# Designing an antibody Fv against 4-hydroxybenzoyl-CoA thioesterase

The target is 4-hydroxybenzoyl-CoA thioesterase from Actinomycetes.

Target sequence: MNGLRPVVRRVEHVDTDAAGVVHFSRYASLMETAILENLESLGQGVTALADDGLDLAVAETHLKYHLPARFPDEVSITVRVDRVGGASCRLHSQIHRTADGETALLASGDLVLCVVDRARGTVAPLPAPLRQTLRDRLTRATA

Starting heavy chain (HC) and light chain (LC), each numbered sequentially: VH: QVQLVQSGAEVKKPGASVKVSCKASGYTFGKYNIHWVRQAPGQGLEWMGYINTDSGVTKYNEKFRGKATMTSDTSASTAYMELSSLRSDDTAVYYCARSFHLLPYLNYWGQGTTVTVSS VL: DIVMTQSPSTLSASVGDRVTITCKASQDVHEILAWYQQKPGKAPKLLISDADELKSGVPSRFSGSGSGTEFTLTISSLQPDDFATYFCQQVYELPLTFGQGTKLEIK

The two are predicted to dock like this:
């Protein structure tokens, strides 16, 4: 079963606050970037949805901060698919610092994605190709 | 803890107006929609509409357009619904309820406000 | 407007029974459906979203299923606290609409 691919980024100085640590909002945008890049590479991202008059949106975000990140930390953002419903899916993302063969968990979060019909302005069902793509990558809960 | 507390019961004569309040606490008010739901005596639930408490944008069930006016005061974390030109068939319990902006599942509800319209 | 029709309107059952309540939509609502429980004199409580997602704090004896136009709420072993009125609601299209309700009474 193929998972979603980790996305690697370097923390940039502009991402940090006066104390030299990454702004809380940057963690959320890193997680969203990792999700969107994966979906785009699978042909089921923003571009494909826009052709059908649909927008991809994050409906819920719940983040937990574990350790600070600093410039120029290299981070790996992982994403797993926890649930696929009719209108939405639940993803779990983790951000790890990688250095010298070691990893440290910096942040984790649950994100709920949904699709909005642009003309109606309301939630739409997940398109069948997107829904199937997500189901094919659904994480098993137990061994 | 998330809480929605509504104003108290009202008794009105036909033709009057009433304004029901819904005070929110335990969360960031502007991040959610507030919906209004009616339940006439012995009847089911009827969705009246919602207000996006950040933008002030409203969506009404067409049945209540012109009857109900939904507003909010973000500085007071309070949503309001005014009913105009009351008739006896407006007698009901009126609930406020909260949802996420994009997923309108009503996850927290106020205790309800009974409005009685009688001659 | 999408019409939601529940059956039965009233259901009598005993503690320990398995009960099933059904909800039909007049058009396809996919899986974009909620279930609520309401006790007399109280506000409704959200039990299930997205047809089958059990909300936090809701007992595991509750489950939802269905897609398209037909949905079920199941209570696997009825407890005294479960006697209430149950409503389905489609959340797919405005205006949001509820079923007429199913009153679950003690036999």
């Amino acid at each position: 079963m193929n998972g979603l691919r980790p996305v690697v980024r370097r923390v940039e100085h502009v991402d940090t606050d006066a104390a030299g640590v990454v702004h809380f909002s940057r963690y959320a945008s890193l997680m969203e970037t990792a999700i969107l890049e994966n979906l785009e590479s699978l042909g089921q991202g923003v571009t494909a949805l826009a052709d059908d008059g649909l927008d991809l949106a994050v409906a819920e975000t719940h983040l937990k901060y574990h350790l600070p990140a600093r410039f120029p930390d290299e981070v790996s953002i992982t994403v797993r698919v926890d649930r696929v419903g009719g209108a939405s899916c639940r993803l779990h993302s983790q951000i790890h610092r990688t250095a010298d063969g070691e990893t440290a968990l910096l942040a984790s979060g649950d994100l709920v994605l949904c699709v909005v019909d642009r003309a109606r302005g309301t939630v739409a069902p997940l398109p069948a190709p997107l829904r199937q793509t997500l189901r094919d990558r659904l994480t098993r809960a137990t061994a | 803890q998330v809480q929605l507390v509504q104003s108290g019961a009202e008794v009105k004569k036909p033709g009057a107006s009433v304004k029901v309040s819904c005070k929110a606490s335990g969360y960031t008010f502007g991040k959610y929609n507030i919906h209004w739901v009616r339940q006439a005596p012995g009847q089911g639930l009827e969705w009246m509409g919602y207000i996006n408490t950040d933008s002030g944008v409203t969506k009404y069930n067409e049945k209540f357009r012109g009857k109900a006016t939904m507003t909010s005061d973000t500085s007071a974390s309070t949503a309001y619904m005014e009913l105009s030109s009351l008739r006896s068939d407006d007698t009901a319990v009126y609930y406020c309820a909260r949802s996420f902006h994009l997923l309108p599942y009503l996850n927290y509800w106020g205790q309800g406000t009974t409005v009685t319209v009688s001659s | 407007d999408i019409v939601m029709t529940q059956s039965p309107s009233t259901l009598s059952a005993s503690v320990g029974d398995r009960v099933t309540i059904t909800c039909k939509a007049s058009q396809d609502v996919h899986e974009i459906l909620a279930w609520y429980q309401q006790k007399p004199g109280k506000a409704p409580k959200l039990l299930i979203s997205d047809a089958d997602e059990l909300k936090s704090g809701v007992p595991s004896r509750f489950s939802g299923s269905g897609s398209g136009t037909e949905f079920t709420l199941t209570i696997s072993s009825l407890q005294p606290d479960d006697f209430a009125t149950y409503f389905c609601q489609q959340v797919y299209e405005l205006p949001l609409t509820f079923g007429q309700g199913t009153k679950l009474e003690i036999k």

All structures and binding outcomes here are computed predictions, not measurements.

## CDR-H3 and the light chain's second and third loops

Problem: The starting design, our first parent sequence, has no reliable docking position, so its contacts are unknown. Does it bind better with HC Phe100→His/LC Asp50→Gln, in CDR-H3 and CDR-L2?

Solution: No, predicted binding is worse. The variant gives up a hydrophobic ring and a negative charge, but its placement is too uncertain to show which matters.

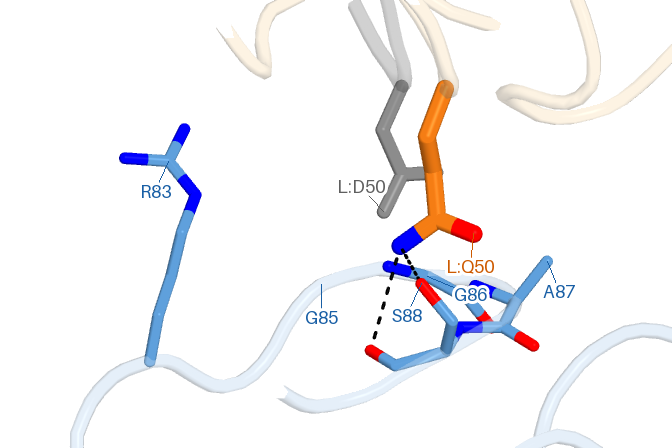
LC Asp50→Gln with target Arg83 and Gly85 to Ser88 (in close-ups, the old side chain is gray, the new one orange and the target blue). These views use one predicted model apiece and draw its polar contacts as dashes; the text follows the consensus of the predictions, so the two can differ.

Problem: Does HC Phe100→Tyr/LC Asp50→Ser, at the same positions, improve binding?

Solution: No, it makes modelled binding worse, and the docking stays unclear. Tyrosine closely resembles phenylalanine, so losing the aspartate is a plausible, though unproven, cause in both variants.

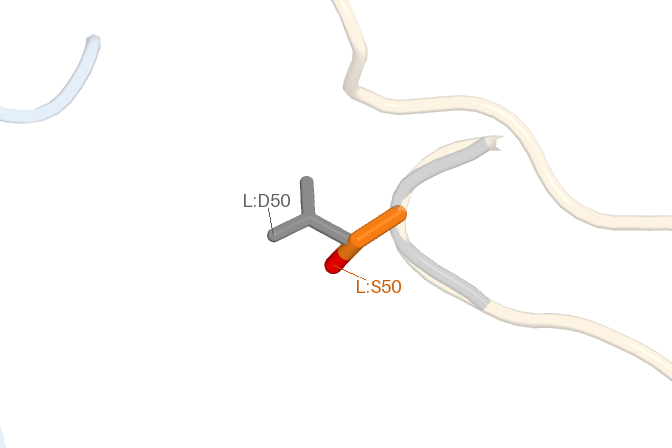
LC Asp50→Ser, with the old binder laid onto the new pose and no target residue close enough to draw.

Problem: LC Glu53→Asp/LC Tyr92→Asp shortens an acid in CDR-L2 and replaces a ring with an acid in CDR-L3. Is binding better afterwards, or not?

Solution: It is not; the prediction is worse. With no dependable model of the complex, contacts cannot explain why.

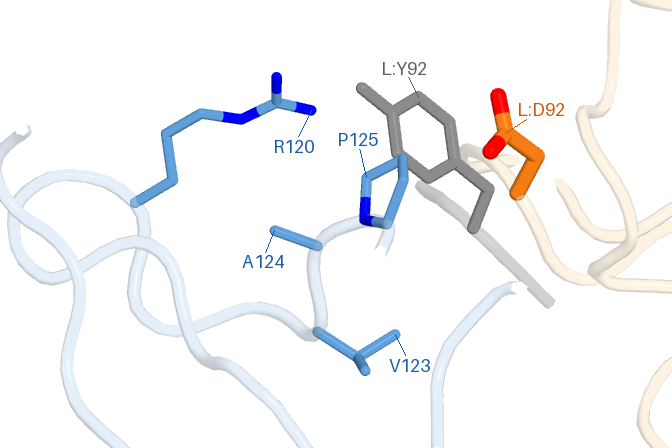
LC Tyr92→Asp with target Arg120, Val123, Ala124 and Pro125.

Problem: HC Leu102→Ile/LC Tyr92→Thr puts β-branched side chains into CDR-H3 and CDR-L3. Is it harmful or helpful?

Solution: Harmful, according to the model. Branching next to the backbone can restrict a loop's shape, but this variant's position is also unresolved, so the cause remains open.

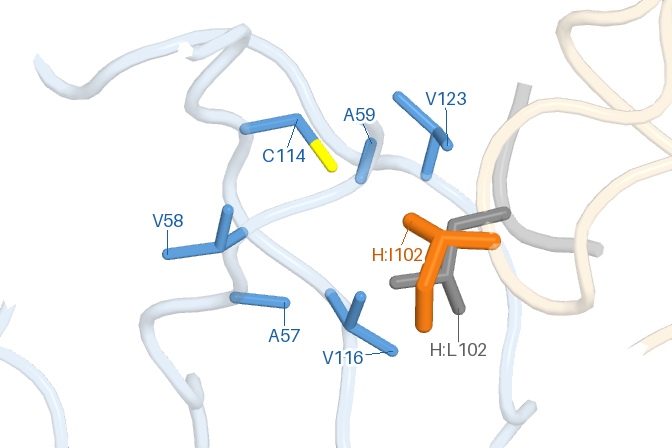
HC Leu102→Ile with target Ala57 to Ala59, Cys114, Val116 and Val123.

Problem: Is the binder improved by LC Ser49→Thr/LC Tyr92→Glu, which adds a methyl group in the framework and a charge in CDR-L3?

Solution: It appears not; computed binding worsens, again without a settled orientation. All three variants lacking LC Tyr92 fare worse, hinting that its ring is useful, although each carries a second substitution.

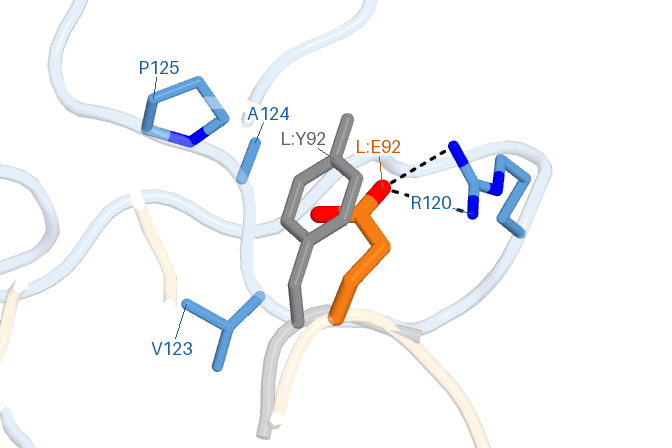
LC Tyr92→Glu with target Arg120 and Val123 to Pro125.

## CDR-L1, CDR-L2 and their surroundings

Problem: Would HC Gly30→Asn/LC Ile32→Phe, in CDR-H1 and CDR-L1, give the target a stronger partner than the parent sequence? Neither old residue has known contacts.

Solution: Yes, a stronger partner is predicted, and it becomes the parent sequence. The binder now docks convincingly, with LC Phe32 against target Ala87, Val123, Ala124 and Pro125. HC Asn30 makes no lasting contact, so the broad ring covering this nonpolar patch is the likelier contributor, though it is not tested alone.

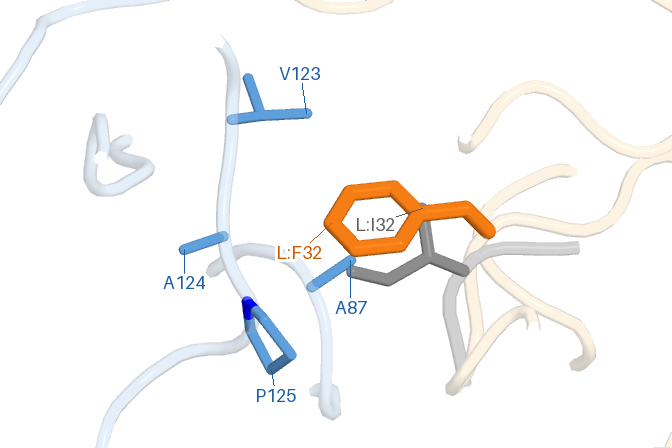
LC Ile32→Phe with target Ala87, Val123, Ala124 and Pro125.

Problem: LC Glu31, in CDR-L1, rests on target Gly86, while LC Glu53 forms salt bridges with target Arg83 and Arg90. Does the antibody bind better with LC Glu31→Ser/LC Glu53→Asp?

Solution: Yes, far better in the model, and both substitutions are carried forward. LC Ser31 still touches target Gly86 and hydrogen-bonds to the Ala87 backbone, and LC Asp53 keeps both salt bridges. The LC Asp50 backbone gains a hydrogen bond to target Arg83, while HC Leu102 loses contact with target Val116. Shorter side chains may let the light chain sit more snugly. However, LC Asp53 also appeared in an earlier, poorer variant, so it is no guarantee by itself.

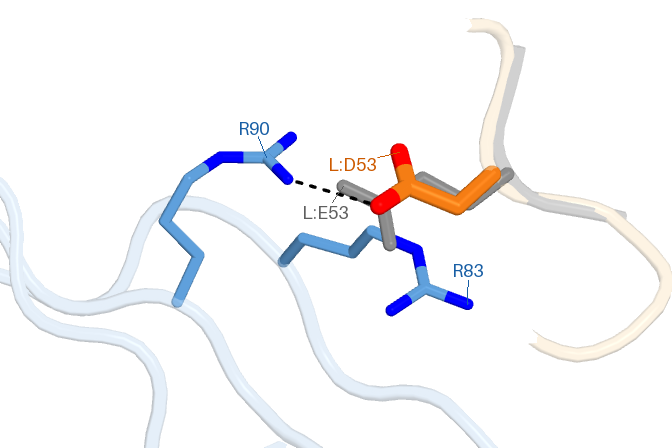
LC Glu53→Asp with target Arg83 and Arg90.

Problem: HC Leu102 lies against target Ala59 and Cys114, and LC His30, in CDR-L1, against target Pro125. Does HC Leu102→Gln/LC His30→Trp improve binding?

Solution: No, it makes predicted binding far worse. LC Trp30 still meets target Pro125, and HC Gln102 touches target Ala57 and Cys114. A polar amide probably suits this nonpolar strand surface poorly, though the tryptophan's bulk could also contribute.

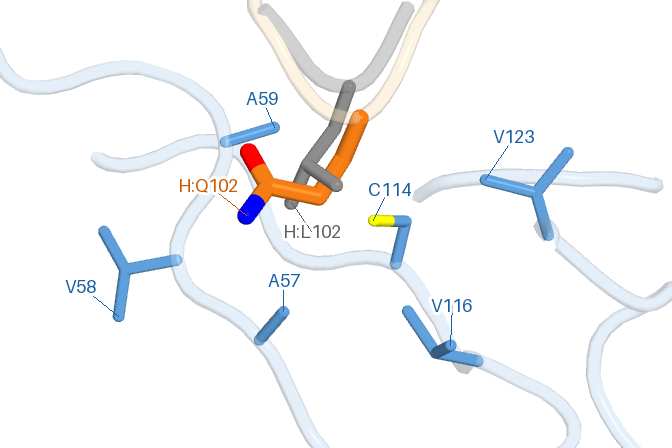
HC Leu102→Gln with target Ala57 to Ala59, Cys114, Val116 and Val123.

Problem: LC Ser49 only grazes target Arg83, whereas LC Asp53 pairs with both Arg83 and Arg90. Is binding better after LC Ser49→Met/LC Asp53→Gly, or not?

Solution: It is not; computed binding is far worse, and the binder no longer docks reliably. Glycine cannot form the salt bridges, which is a likely cause, and methionine may add crowding.

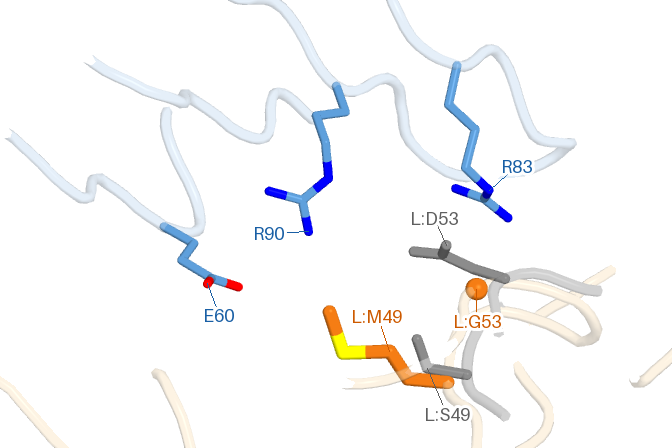
LC Ser49→Met/LC Asp53→Gly with target Glu60, Arg83 and Arg90.

## CDR-H3 and the target's strands

Problem: HC Phe100 touches target Glu60, and HC Leu102 touches target Ala59 and Cys114. Is HC Phe100→Lys/HC Leu102→Trp harmful or helpful?

Solution: Very harmful, the model suggests, and no trustworthy placement remains. Lysine could in principle pair with the glutamate, but losing the phenyl ring or forcing tryptophan into a leucine-sized space may outweigh that.

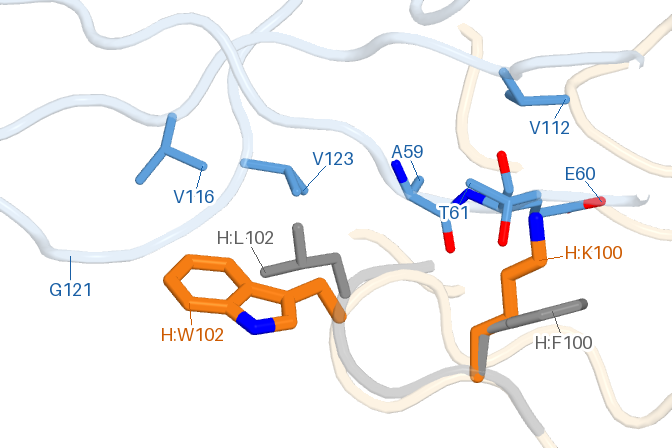
HC Phe100→Lys/HC Leu102→Trp laid onto the earlier design's pose, with target residues including Ala59, Glu60, Val112 and Val116.

Problem: HC Asn107, in CDR-H3, has no consistent contact with the target. Is the binder improved by HC Asn107→Tyr?

Solution: It appears so; predicted binding is better, and this variant becomes the parent sequence. HC Tyr107 lies against target Glu60 and hydrogen-bonds to it, while HC Leu102 regains target Val116. This substitution stands alone, so it earns the credit. Tyrosine probably spans a gap that asparagine cannot, offering both a ring and a hydroxyl.

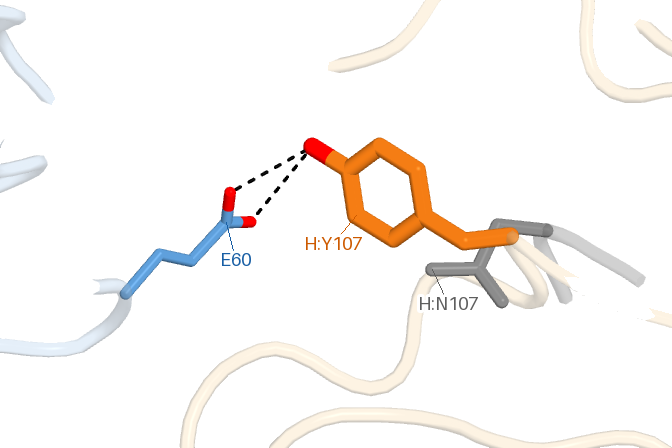
HC Asn107→Tyr with target Glu60.

Problem: HC Phe100 now contacts target Glu60 and His62, and HC Leu102 contacts target Ala59, Cys114 and Val116. Would HC Phe100→Trp/HC Leu102→Phe give the target a stronger partner?

Solution: No, a far weaker one is expected. HC Trp100 shifts to target Ala59, Glu60 and Thr61, and HC Phe102 to target Ala57 and Val116. The LC Asp50 backbone also loses its hydrogen bond to target Arg83. The larger rings seem to disturb the fit of both chains, so hydrophobic character alone is probably not enough.

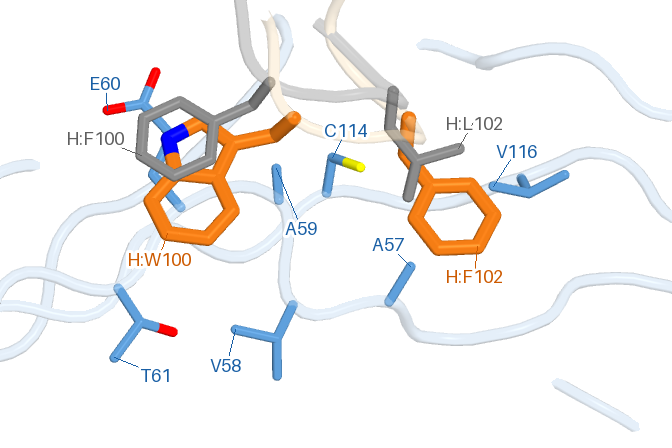
HC Phe100→Trp/HC Leu102→Phe with target Ala57 to Thr61, Cys114 and Val116.

## Other heavy-chain positions and CDR-L1

Problem: Neither HC Val57, in CDR-H2, nor HC Pro104, in CDR-H3, stays in touch with the target. Does the antibody bind better with HC Val57→Thr/HC Pro104→Leu?

Solution: No, modelled binding is about the same, and the parent sequence stays. Neither new residue engages the target, which probably explains the tolerance, although LC Ser31 loses contact with target Gly86.

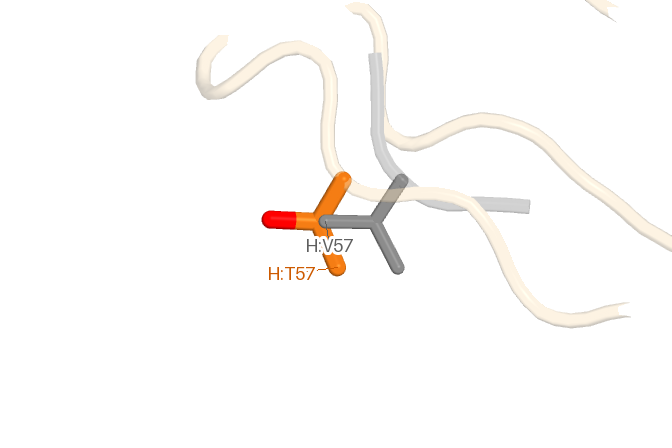
HC Val57→Thr, with no target residue near enough to draw.

Problem: LC Ser31 touches target Gly86 and hydrogen-bonds to the Ala87 backbone, while LC Phe32 covers target Ala87 and Val123 to Pro125. Does LC Ser31→Asp/LC Phe32→Ile improve binding?

Solution: No, it makes computed binding worse. LC Asp31 forms a salt bridge with target Arg83, touches Gly85 and hydrogen-bonds to the Gly86 and Ala87 backbones. Yet LC Asp50 loses its own salt bridge to Arg83 and hydrogen bond to Ala87. LC Ile32 reaches only target Ala87, and HC Leu103 trades target Cys114 for Val123. The new acid may simply compete with LC Asp50, while isoleucine leaves much of the nonpolar patch uncovered.

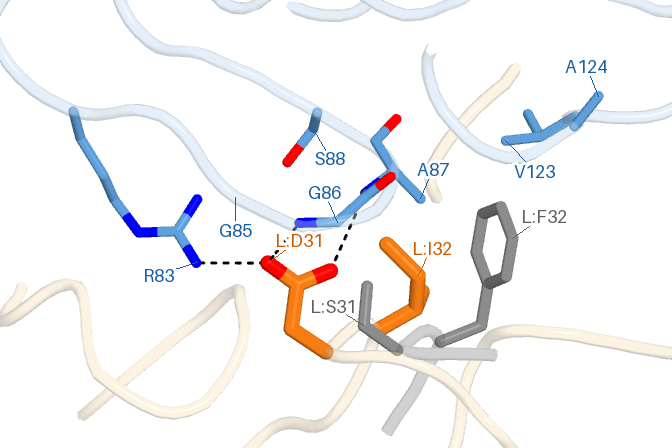
LC Ser31→Asp/LC Phe32→Ile with target Arg83, Gly85 to Ser88, Val123 and Ala124.

Problem: HC Phe29, in CDR-H1, and HC Ser55, in CDR-H2, make no persistent target contacts. Is binding better after HC Phe29→Leu/HC Ser55→Asp, or not?

Solution: Not better; the prediction is essentially unchanged, and neither substitution is kept. HC Leu29 meets target Phe24, Ser25 and Leu63, HC Asp55 finds no steady partner, and LC Ser31 slips off target Gly86. These changes may offset one another.

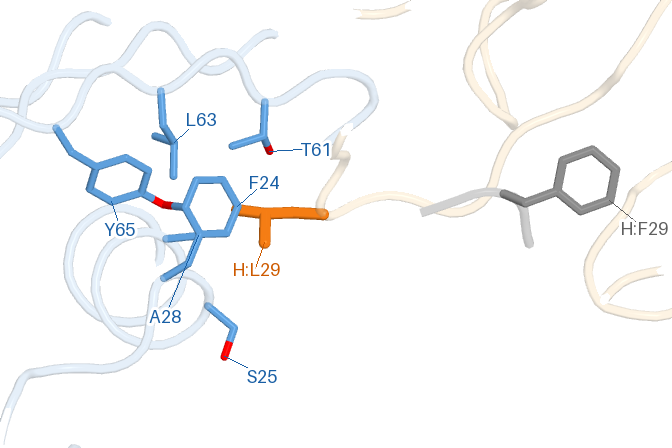
HC Phe29→Leu, with the old binder laid onto the new pose, near target residues including Phe24, Ser25 and Leu63.

Problem: Is HC Phe29→Leu alone, replacing the same unengaged ring, harmful or helpful?

Solution: Neither, by the model's estimate, so the parent sequence stays. HC Leu29 touches target Ser25 and Leu63 without evident benefit, suggesting that HC Asp55 was not hiding a gain. The contacts do not explain the neutral result.

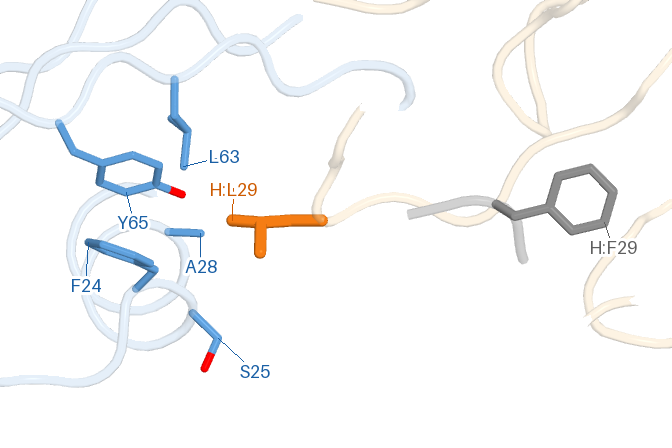
HC Phe29→Leu alone, with the old binder laid onto the new pose, near target Phe24, Ser25, Ala28, Leu63 and Tyr65.

## The whole interface

The best design carries HC Gly30→Asn/HC Asn107→Tyr/LC Glu31→Ser/LC Ile32→Phe/LC Glu53→Asp. It has a confidently modelled interface and is predicted to bind far better than the start.

Final sequence: VH: QVQLVQSGAEVKKPGASVKVSCKASGYTFNKYNIHWVRQAPGQGLEWMGYINTDSGVTKYNEKFRGKATMTSDTSASTAYMELSSLRSDDTAVYYCARSFHLLPYLYYWGQGTTVTVSS VL: DIVMTQSPSTLSASVGDRVTITCKASQDVHSFLAWYQQKPGKAPKLLISDADDLKSGVPSRFSGSGSGTEFTLTISSLQPDDFATYFCQQVYELPLTFGQGTKLEIK

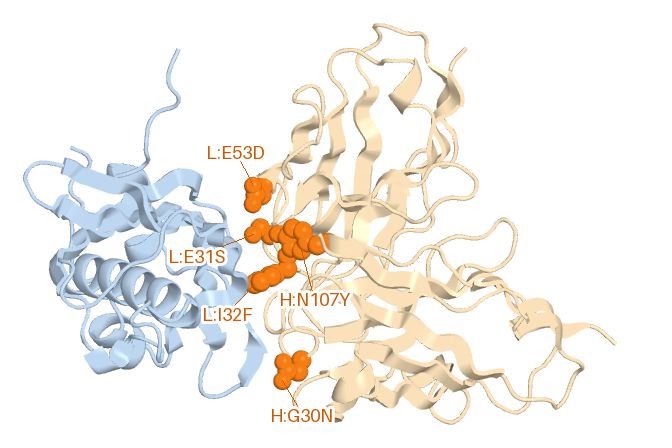
The final complex, with the target pale blue, the binder pale orange and side chains that differ from the start as orange spheres.

The predictions favor acids in CDR-L2. LC Asp50, Asp52 and Asp53 surround target Arg83, with LC Asp53 also reaching target Arg90 and LC Asp50 hydrogen-bonding to target Ala87 and Ser88. In CDR-L1, they favor a small hydrogen-bonding residue at LC 31 and a phenyl ring at LC 32, over target Ala87 and Val123 to Pro125.

On the target's strands, they favor HC Leu102 and Leu103 against Ala59 and Cys114, with HC Phe100 and Tyr107 against Glu60.

The warnings come from paired substitutions and are therefore tentative. The predictions disfavor removing the CDR-L2 acids, adding a competing acid at LC 31, replacing LC Phe32 or Tyr92, and making HC 100 or 102 bulkier or more polar.